# Antibody substitutions against V-type ATP synthase subunit F

Target, bacterial V-type ATP synthase subunit F: MAVITDAETATGFRLAGVEVHEASDPQAALPHLRALVAADYGLVAVNESLLKGTEDEVSRLMRDRDLPIIIPFPAPQEHLESGEDYIARLVKEHIGFYVKLR

Starting antibody Fv, numbered sequentially along each chain: VH: QVHLVQSGSELKKPGASVKVSCKASGYTSTNYLIKWVRQAPGQGLEWMGWILVGLDIPAYAQGFTGRFVFSLDTSVDTAFLEISSLKTEDTGIYYCATRRYSYDDDDDDNGYVEEVWGRGTLVTVSS VL: QSVLTQPPSASGTPGQSVNISCSGSSSIIRDNDIYWYQQLPGTAPKLLIYRDSKRPSGVPDRFSGSKSDTSASLAISGLRSEDEADYYCATRPNYYGGYLFGGGTKLTVL

A model of the two together, with the target as the first chain:
């Protein structure tokens, strides 16, 4: 599991022990995403602001692939749980499918 | 080589529960999806959702968020589909499937795709 | 609710060619990859075509795929009795792993 986000939110995820890749804009995020897709990650969480205007490129990168599951998340966070707990909640509640909590 | 072995046919009454298994073998990857697909008699294929084995995260398509539960037992490399409060319209064949990518992509911008399906489990719900 | 529309049946004779159509909006057909599945009687579906026209290993080249803005087509040349099956088109309009299947076409080889 890895996270792509801006410098402002990166510290919280790193303190929680989550692998973080920093990007300042959507074009800077694409190389990180390409690398993570090639490296067989199960899940990649991306600050939604870093996906603006690159939807077609991400869809092309993900052609025929099941993984990684790419989860956009909102920023800034008013209340940040541990990084892994937050990502698990996002996956369970806010992706394009209905995720049940276990 | 990846193989998916599904449990045998089930005959149930309305209101009962059923648990279908899908045992994976030949995988070396930590992360993969097990997808579930339903096929009612005389009907087409209907995608139900998936479970991400590496993180134990299920996801359900619209219409499958109630009585349907995907789960794992990683000690025996087995995914499960449980259907509670069975209805006669739950009658059908339930498939598990997974997709694997080849990393040997010399000529194309995308690798070779391999898709493996279980043989399916017939669930019959009748009074 | 059928985003992808297929004729319910098709037929041909051994040695001939047949086309199976898959219709939808341009935002679905033109803008997304189309997959084709073969389901032989009593068996699980098998991926036949991906990325509109590419064949997985082991699929003979007499199976081919093509598309236009609002229609995809599976062509089967040199029909054999073993091609008698149900054929489904499918697409994945988002990268979360969701699939939409067409209603299926039953091919009869006479």

All structures and binding effects here are computed predictions, not measurements.

## Heavy Y32R, heavy A59L, light Y95F

Problem: What happens to predicted affinity when heavy Y32R, heavy A59L and light Y95F enter the starting design?

Solution: It falls. In CDR-L3, light F95 lacks tyrosine's hydroxyl and keeps target V58 and S59 but loses M62 and I70. Heavy 59 in CDR-H2 gives up target F97 and only grazes I95, while heavy 32 stays marginal. Reduced nonpolar contact is a plausible cause.

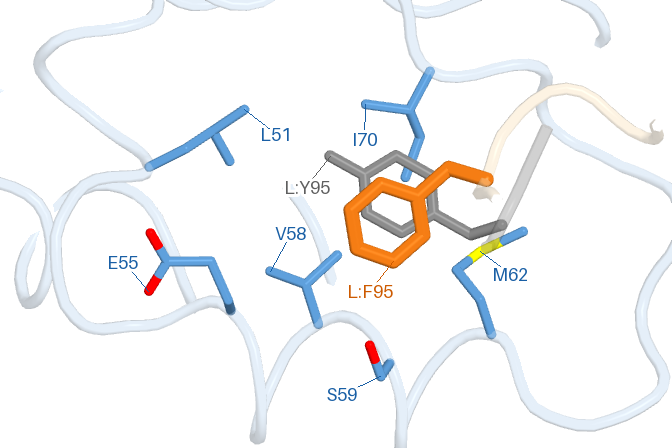
Light Y95F, old side chain gray and new orange, with target V58, S59, M62 and I70 in blue. Dashes in these pictures mark polar contacts in a single prediction; the text counts only contacts that most of the models share.

## Heavy Y32I, light R51K, light R92H

Problem: Rate heavy Y32I, light R51K and light R92H as a modification to binding.

Solution: Very harmful, the prediction says. Light R51 in CDR-L2 and R92 in CDR-L3 originally form salt bridges with target D64 and D66, respectively. Histidine is shorter and mostly neutral, so it may replace R92 poorly, but the mutant has no reliable pose to confirm this.

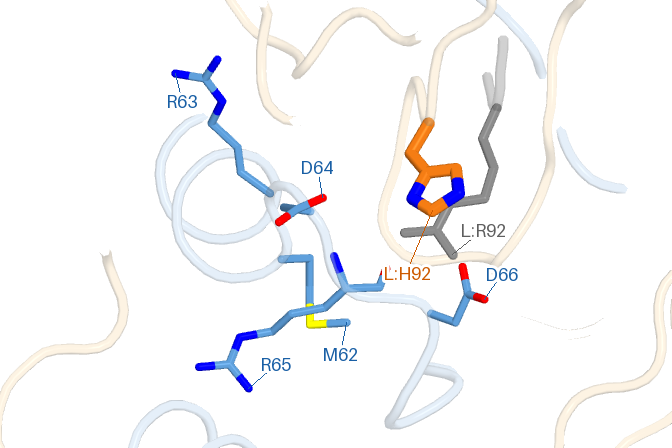
Light R92H with target M62 through D66.

## Heavy Y32F, heavy L33I, heavy L52I

Problem: Any predicted binding penalty from heavy Y32F, L33I and L52I?

Solution: Yes, a penalty. Heavy L33 in CDR-H1 and L52 in CDR-H2 both rest against target L67. Isoleucine branches nearer the backbone and may fit less well, though the mutant's placement is too uncertain to tell.

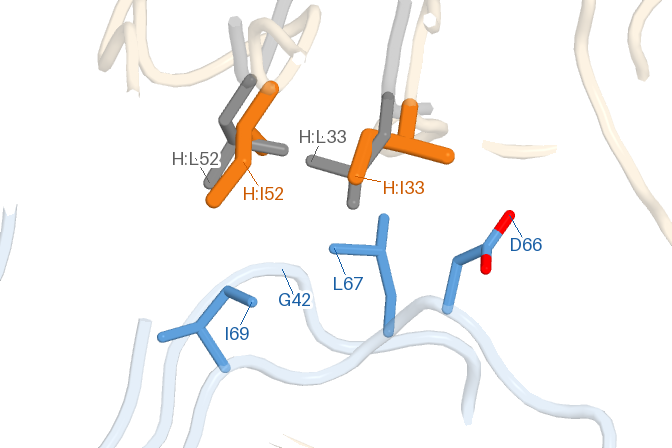
Heavy L52I and L33I with target G42, D66, L67 and I69.

## Heavy L55S, heavy V113S, light Y35D

Problem: True or false: relative to the starting design, heavy L55S, heavy V113S and light Y35D would favor binding.

Solution: False; they are predicted to disfavor it. The serines give up heavy L55's contact with target L43 and heavy V113's with D64. In CDR-L1, light Y35's hydrogen bond to target D64 also goes, and aspartate probably suits that acidic neighbor poorly.

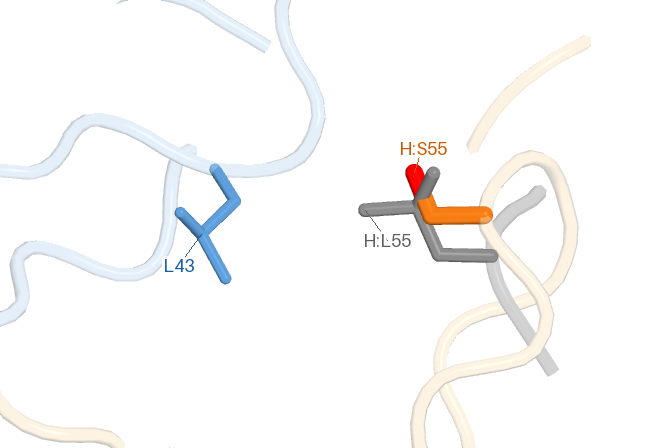
Heavy L55S with target L43.

## Heavy N31Y, heavy L52D, light R92K, light Y99W

Problem: Claim: the mutant with heavy N31Y, heavy L52D, light R92K and light Y99W binds about as well as the starting design. True or false?

Solution: False; it is predicted to bind worse. Heavy D52 leaves target G42 and L67 for I69, putting a charge against a nonpolar side chain. Light K92 keeps its hydrogen bonds to the target backbone but loses the D66 salt bridge. Heavy Y31 still meets target G42, and light W99 makes no lasting contact.

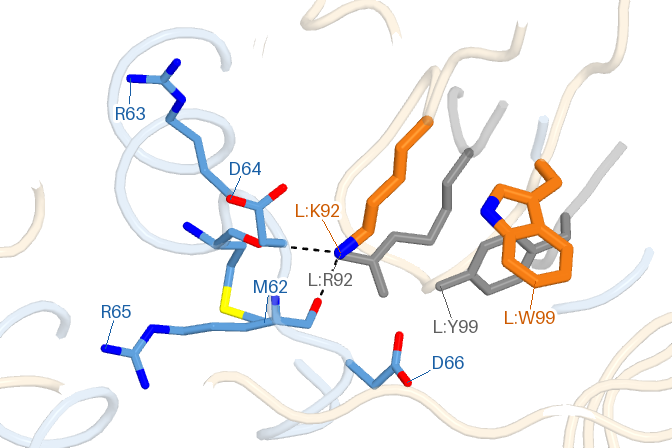
Light R92K and Y99W with target M62 through D66.

## Heavy Y32R, heavy R99G, light D33E

Problem: How does predicted affinity respond to heavy Y32R, heavy R99G and light D33E?

Solution: It falls. In CDR-H3, heavy R99's hydrogen bond to the target D64 backbone gives way to one from glycine's backbone to D66. Light E33 in CDR-L1 keeps the salt bridge with target R63. Removing a positive charge beside an acidic loop may be the cost.

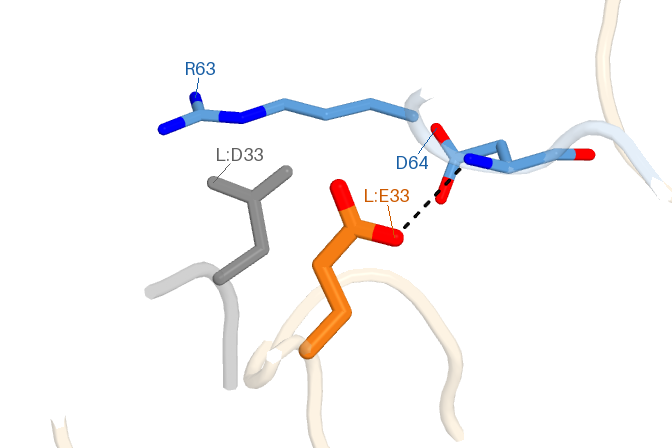
Light D33E with target R63 and D64.

## Heavy W50H, light Y35N, light Y95L

Problem: Rate the effect of heavy W50H, light Y35N and light Y95L on binding.

Solution: Harmful, most likely, by computation. Each shrinks an aromatic residue that meets the target: heavy W50 at I69, light Y35 at D64, and light Y95 between the V58 helix and I70. Smaller side chains may leave gaps, but no dependable pose emerges.

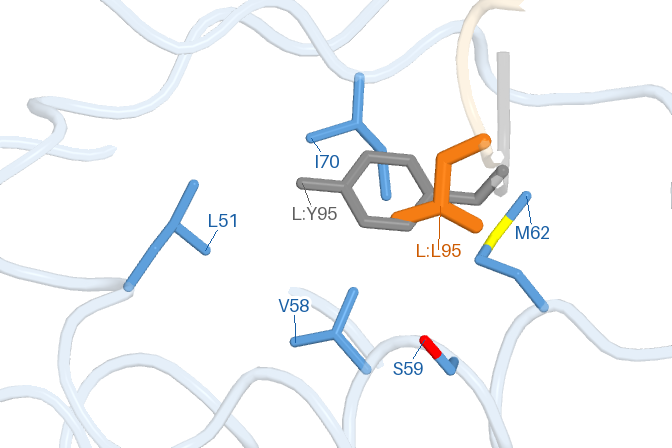
Light Y95L with target V58, S59, M62 and I70.

## Heavy Y103S, light R92K, light Y95W

Problem: Do heavy Y103S, light R92K and light Y95W carry a predicted binding penalty?

Solution: None; they bring a bonus, and this mutant becomes the best design so far. Light W95 keeps target V58 and I70, adds L51, E55 and P72, and hydrogen-bonds to S59 and, backbone to backbone, to I70. Its broad ring and NH donor seem suited to this spot between helix and strand, although it is not tested alone. Light K92 retains the target D66 salt bridge this time, and heavy 103 remains off the interface.

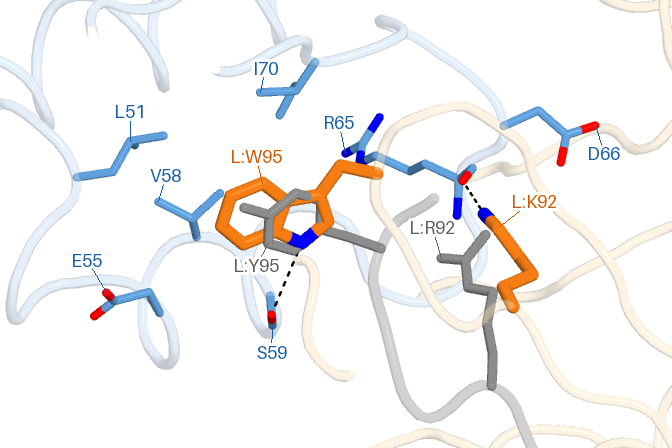
Light Y95W and R92K with target L51, E55, V58, S59, R65, D66 and I70.

## Heavy P58T, light D33N, light R51V

Problem: True or false: relative to the best design so far, heavy P58T, light D33N and light R51V would favor binding.

Solution: False; predicted binding weakens. Heavy T58 in CDR-H2 loses proline's contact with target K100. Light N33 trades the target R63 salt bridge for a hydrogen bond to its backbone. Light V51 touches target D64 but has no polar side chain to offer it, which may matter.

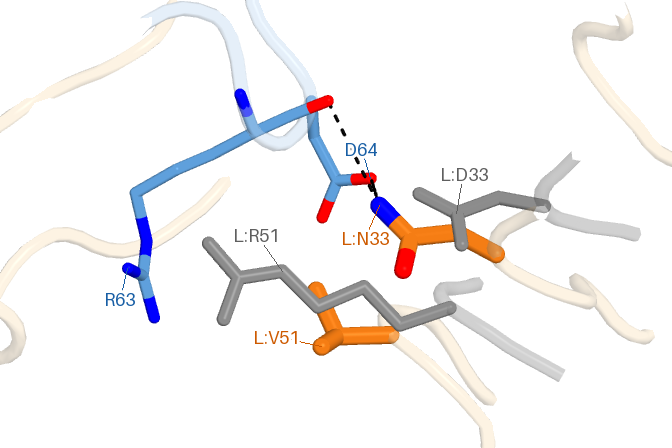
Light R51V and D33N with target R63 and D64.

## Heavy W50F, heavy R99E, light D33S, light Y96F

Problem: Claim: the mutant with heavy W50F, heavy R99E, light D33S and light Y96F binds about as well as the best design so far. True or false?

Solution: False; it is predicted to bind far worse, in a shifted pose. Heavy E99 places a negative charge near target D66, a likely repulsion. Light S33 swaps the target R63 salt bridge for a hydrogen bond to D64. In CDR-L3, light F96 leaves the target's I70–P72 strand, while heavy F50 keeps I69.

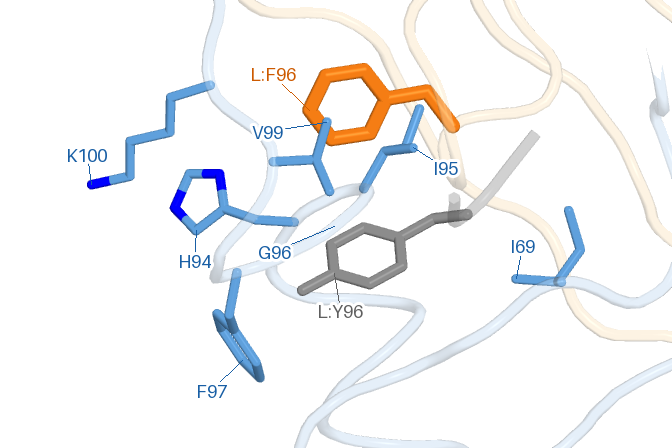
Light Y96F with target I69, H94, I95, G96 and F97.

## Heavy Y32P, heavy L55P, heavy Y101F, light W95R

Problem: What happens to modelled affinity with heavy Y32P, heavy L55P, heavy Y101F and light W95R?

Solution: It falls sharply. Arginine replaces light W95's ring with a flexible charge at a largely nonpolar site, and the prolines may distort CDR-H1 and CDR-H2. Both explanations are tentative, since the model cannot place this mutant reliably.

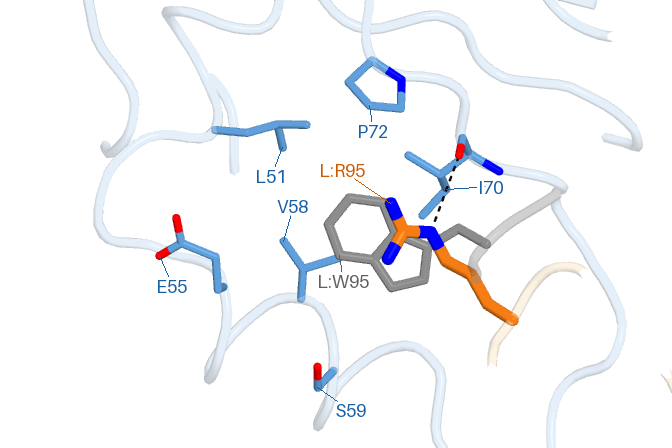
Light W95R with target L51, E55, V58, S59, I70 and P72.

## Heavy D105S, heavy G111S, light D33E, light G98I

Problem: Rate heavy D105S, heavy G111S, light D33E and light G98I as a modification to binding.

Solution: Beneficial, the prediction says, and this is now the best design so far. In CDR-L3, light I98 adds a nonpolar side chain against target I95, where glycine only brushed F97. Light E33 lies against target R63, whose salt bridge passes to heavy D108, and light Y99 gains a hydrogen bond to target D66. Neither new CDR-H3 serine makes steady contact. Light D33E also appeared in a losing mutant, so its own value is unclear.

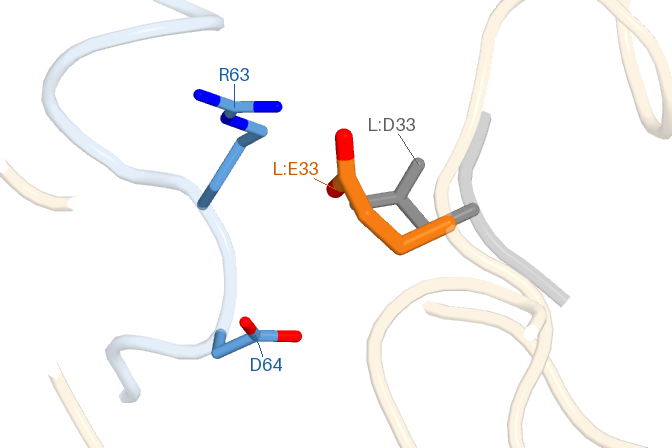
Light D33E with target R63 and D64.

## Heavy S29T, heavy L33F, heavy Y101Q

Problem: Any predicted binding penalty from heavy S29T, L33F and Y101Q?

Solution: Yes, a large one. The substituted residues do not explain it: heavy T29 settles against target D40, heavy F33 adds I69, and heavy Q101 in CDR-H3 keeps D64 and R65 while gaining a hydrogen bond. The cost may lie elsewhere, as heavy W50 and A59 lose target I95 and light W95 loses L51.

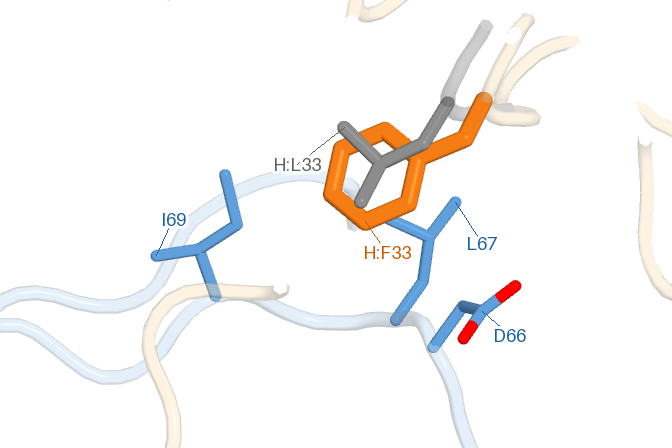
Heavy L33F with target D66, L67 and I69.

## Heavy N31R, heavy L55Q, light Y35H, light Y96P

Problem: True or false: heavy N31R, heavy L55Q, light Y35H and light Y96P would favor binding over the best design so far.

Solution: False; they are predicted to disfavor it strongly. Light P96 abandons tyrosine's broad contact with the target's I70–P72 strand, H94 and I95. The pose shifts, and light W95 loses its hydrogen bonds, perhaps because proline reshapes their shared loop. Heavy R31 and light H35 lose hydrogen bonds to target D40 and D64, respectively, although heavy Q55 gains one to the L43 backbone.

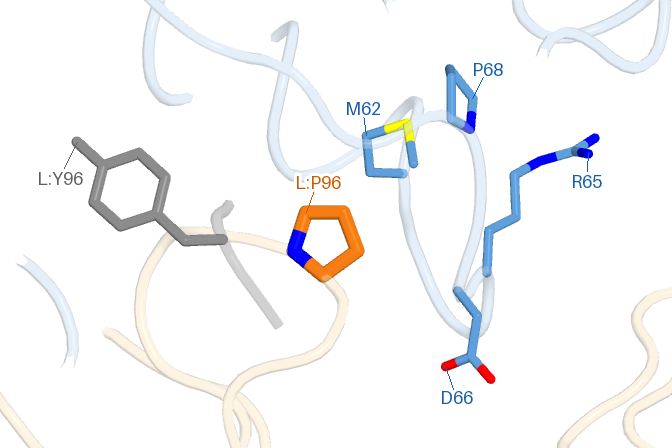
Light Y96P, with the old binder superposed on the mutant's pose, and target M62, R65, D66 and P68.

## Heavy S102Y, heavy E114I, light R51S

Problem: Claim: the mutant with heavy S102Y, heavy E114I and light R51S binds about as well as the best design so far. True or false?

Solution: False; it is predicted to bind better and takes over as the best design so far. Light R51 paired with target D64 but also sat near the like-charged R63. Serine removes that charge and hydrogen-bonds to D64 through both backbone and side chain, which may outweigh losing that salt bridge and heavy D108's with target R63. The CDR-H3 substitutions make no steady contact but could act indirectly.

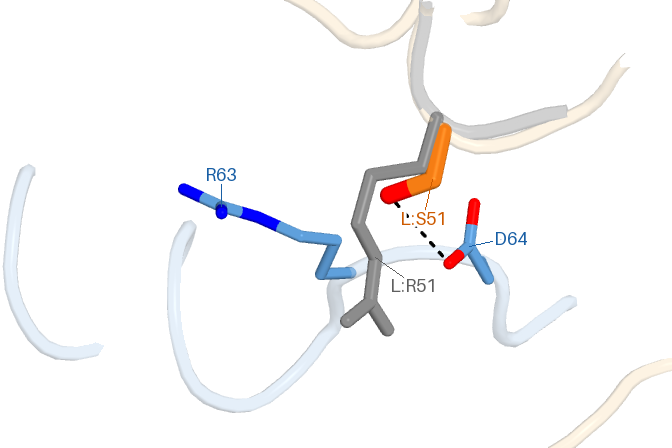
Light R51S with target R63 and D64.

## Heavy N31T, heavy Y101H, light Y35D, light Y96D

Problem: What happens to predicted affinity when heavy N31T, heavy Y101H, light Y35D and light Y96D are introduced?

Solution: It falls, and the pose moves. Heavy H101 and light D35 both lose target D64, and heavy T31 loses the hydrogen bond to the D40 backbone. Light D96 leaves the target's I70–P72 strand for I95. Aspartate seems ill suited to either the acidic loop or that nonpolar surface.

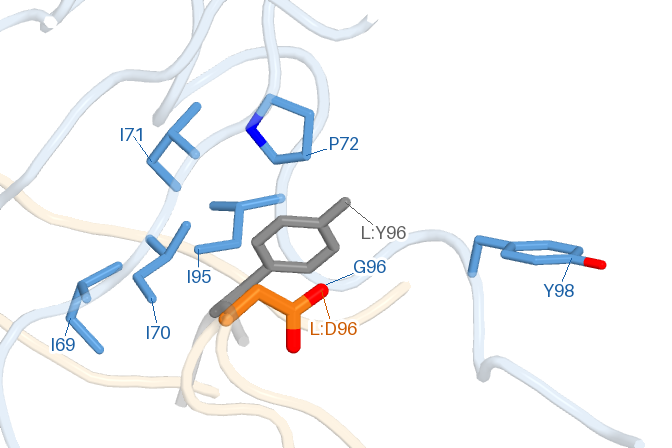
Light Y96D with target I69 through P72 and I95.

## Light S51N, light Y96L, light Y99H

Problem: Rate the effect of light S51N, Y96L and Y99H on binding.

Solution: Harmful, most likely, in the model. Light N51 hydrogen-bonds to target R63 and D64, but serine's backbone bond disappears, as do the bonds from light Y35 and heavy R99 to D64, perhaps through crowding. Light L96 loses target I70 and P72, and light H99 loses the hydrogen bond to D66.

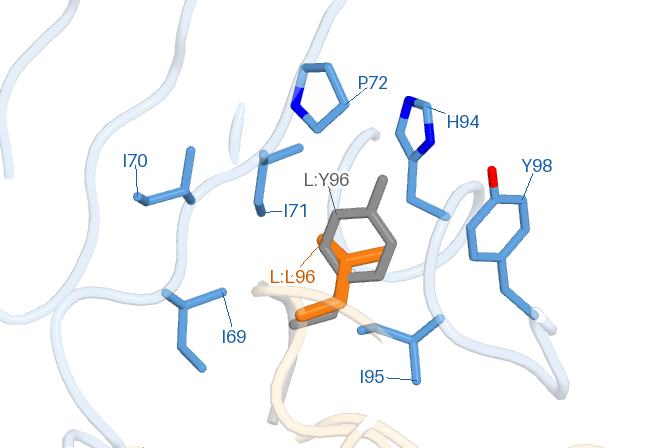
Light Y96L with target I70, I71, P72, H94 and I95.

## Heavy Y101W, light S51K, light K92Q

Problem: Is a binding penalty expected from heavy Y101W, light S51K and light K92Q?

Solution: Yes, a large one. Heavy W101 keeps target D64 and R65, and light K51 forms a salt bridge with D64. However, light Q92 loses the hydrogen bond to the target R65 backbone, the pose shifts, and heavy K35 loses its salt bridge with D66. The new charge pair apparently cannot make up for the disturbed network.

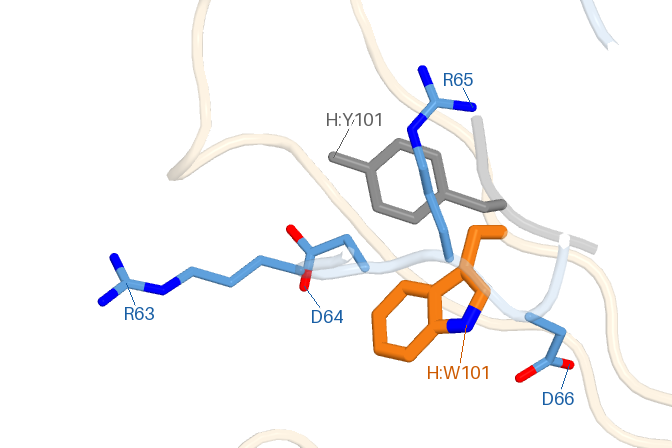
Heavy Y101W with target R63 through D66.

## What this target wants from a binder

The best design overall is the mutant that adds heavy S102Y, heavy E114I and light R51S. It also inherits heavy Y103S, D105S and G111S and light D33E, R92K, Y95W and G98I. It is predicted to bind far better than the starting design, with a confidently modelled interface.

Final sequence: VH: QVHLVQSGSELKKPGASVKVSCKASGYTSTNYLIKWVRQAPGQGLEWMGWILVGLDIPAYAQGFTGRFVFSLDTSVDTAFLEISSLKTEDTGIYYCATRRYYSDSDDDDNSYVIEVWGRGTLVTVSS VL: QSVLTQPPSASGTPGQSVNISCSGSSSIIRDNEIYWYQQLPGTAPKLLIYSDSKRPSGVPDRFSGSKSDTSASLAISGLRSEDEADYYCATKPNWYGIYLFGGGTKLTVL

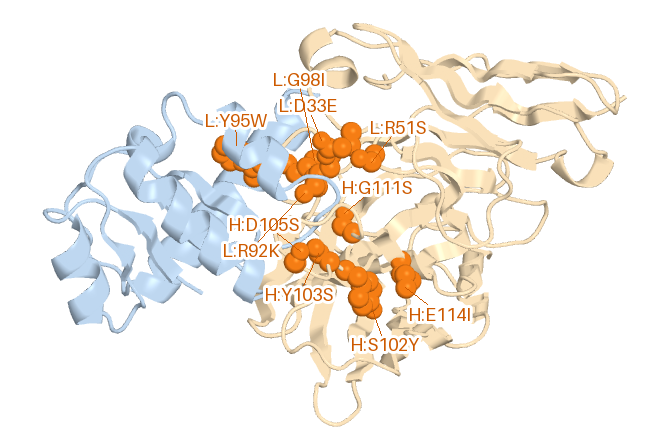
The final complex, target pale blue and binder pale orange, with side chains that differ from the start as orange spheres.

Because the substitutions come in groups, preferences at single positions are inferences. Around the target's R63–D66 loop, the predictions favor positive charges and hydrogen-bond donors. Heavy K35 pairs with target D66, while heavy R99 and light K92 bond to the loop's backbone. Light Y35 and the small S51 bond to target D64, light Y99 bonds to D66, and heavy Y101 lies against D64 and R65.

On the target's helices and strand, the predictions favor large rings and nonpolar side chains: light W95 between target V58 and I70, light Y96 along I70–P72, light I98 against I95, and heavy W50 against I69. Heavy L33 and L52 cover target L67, with heavy N31 bonding to the nearby D40 backbone.

The predictions disfavor acids at heavy 99 or light 35, charges at heavy 52 or light 95 and 96, smaller side chains at light 95 and 96, and uncharged replacements at light 92. Every mutant that replaces light Y35, light Y96 or heavy Y101 fares worse, so those tyrosines appear worth keeping.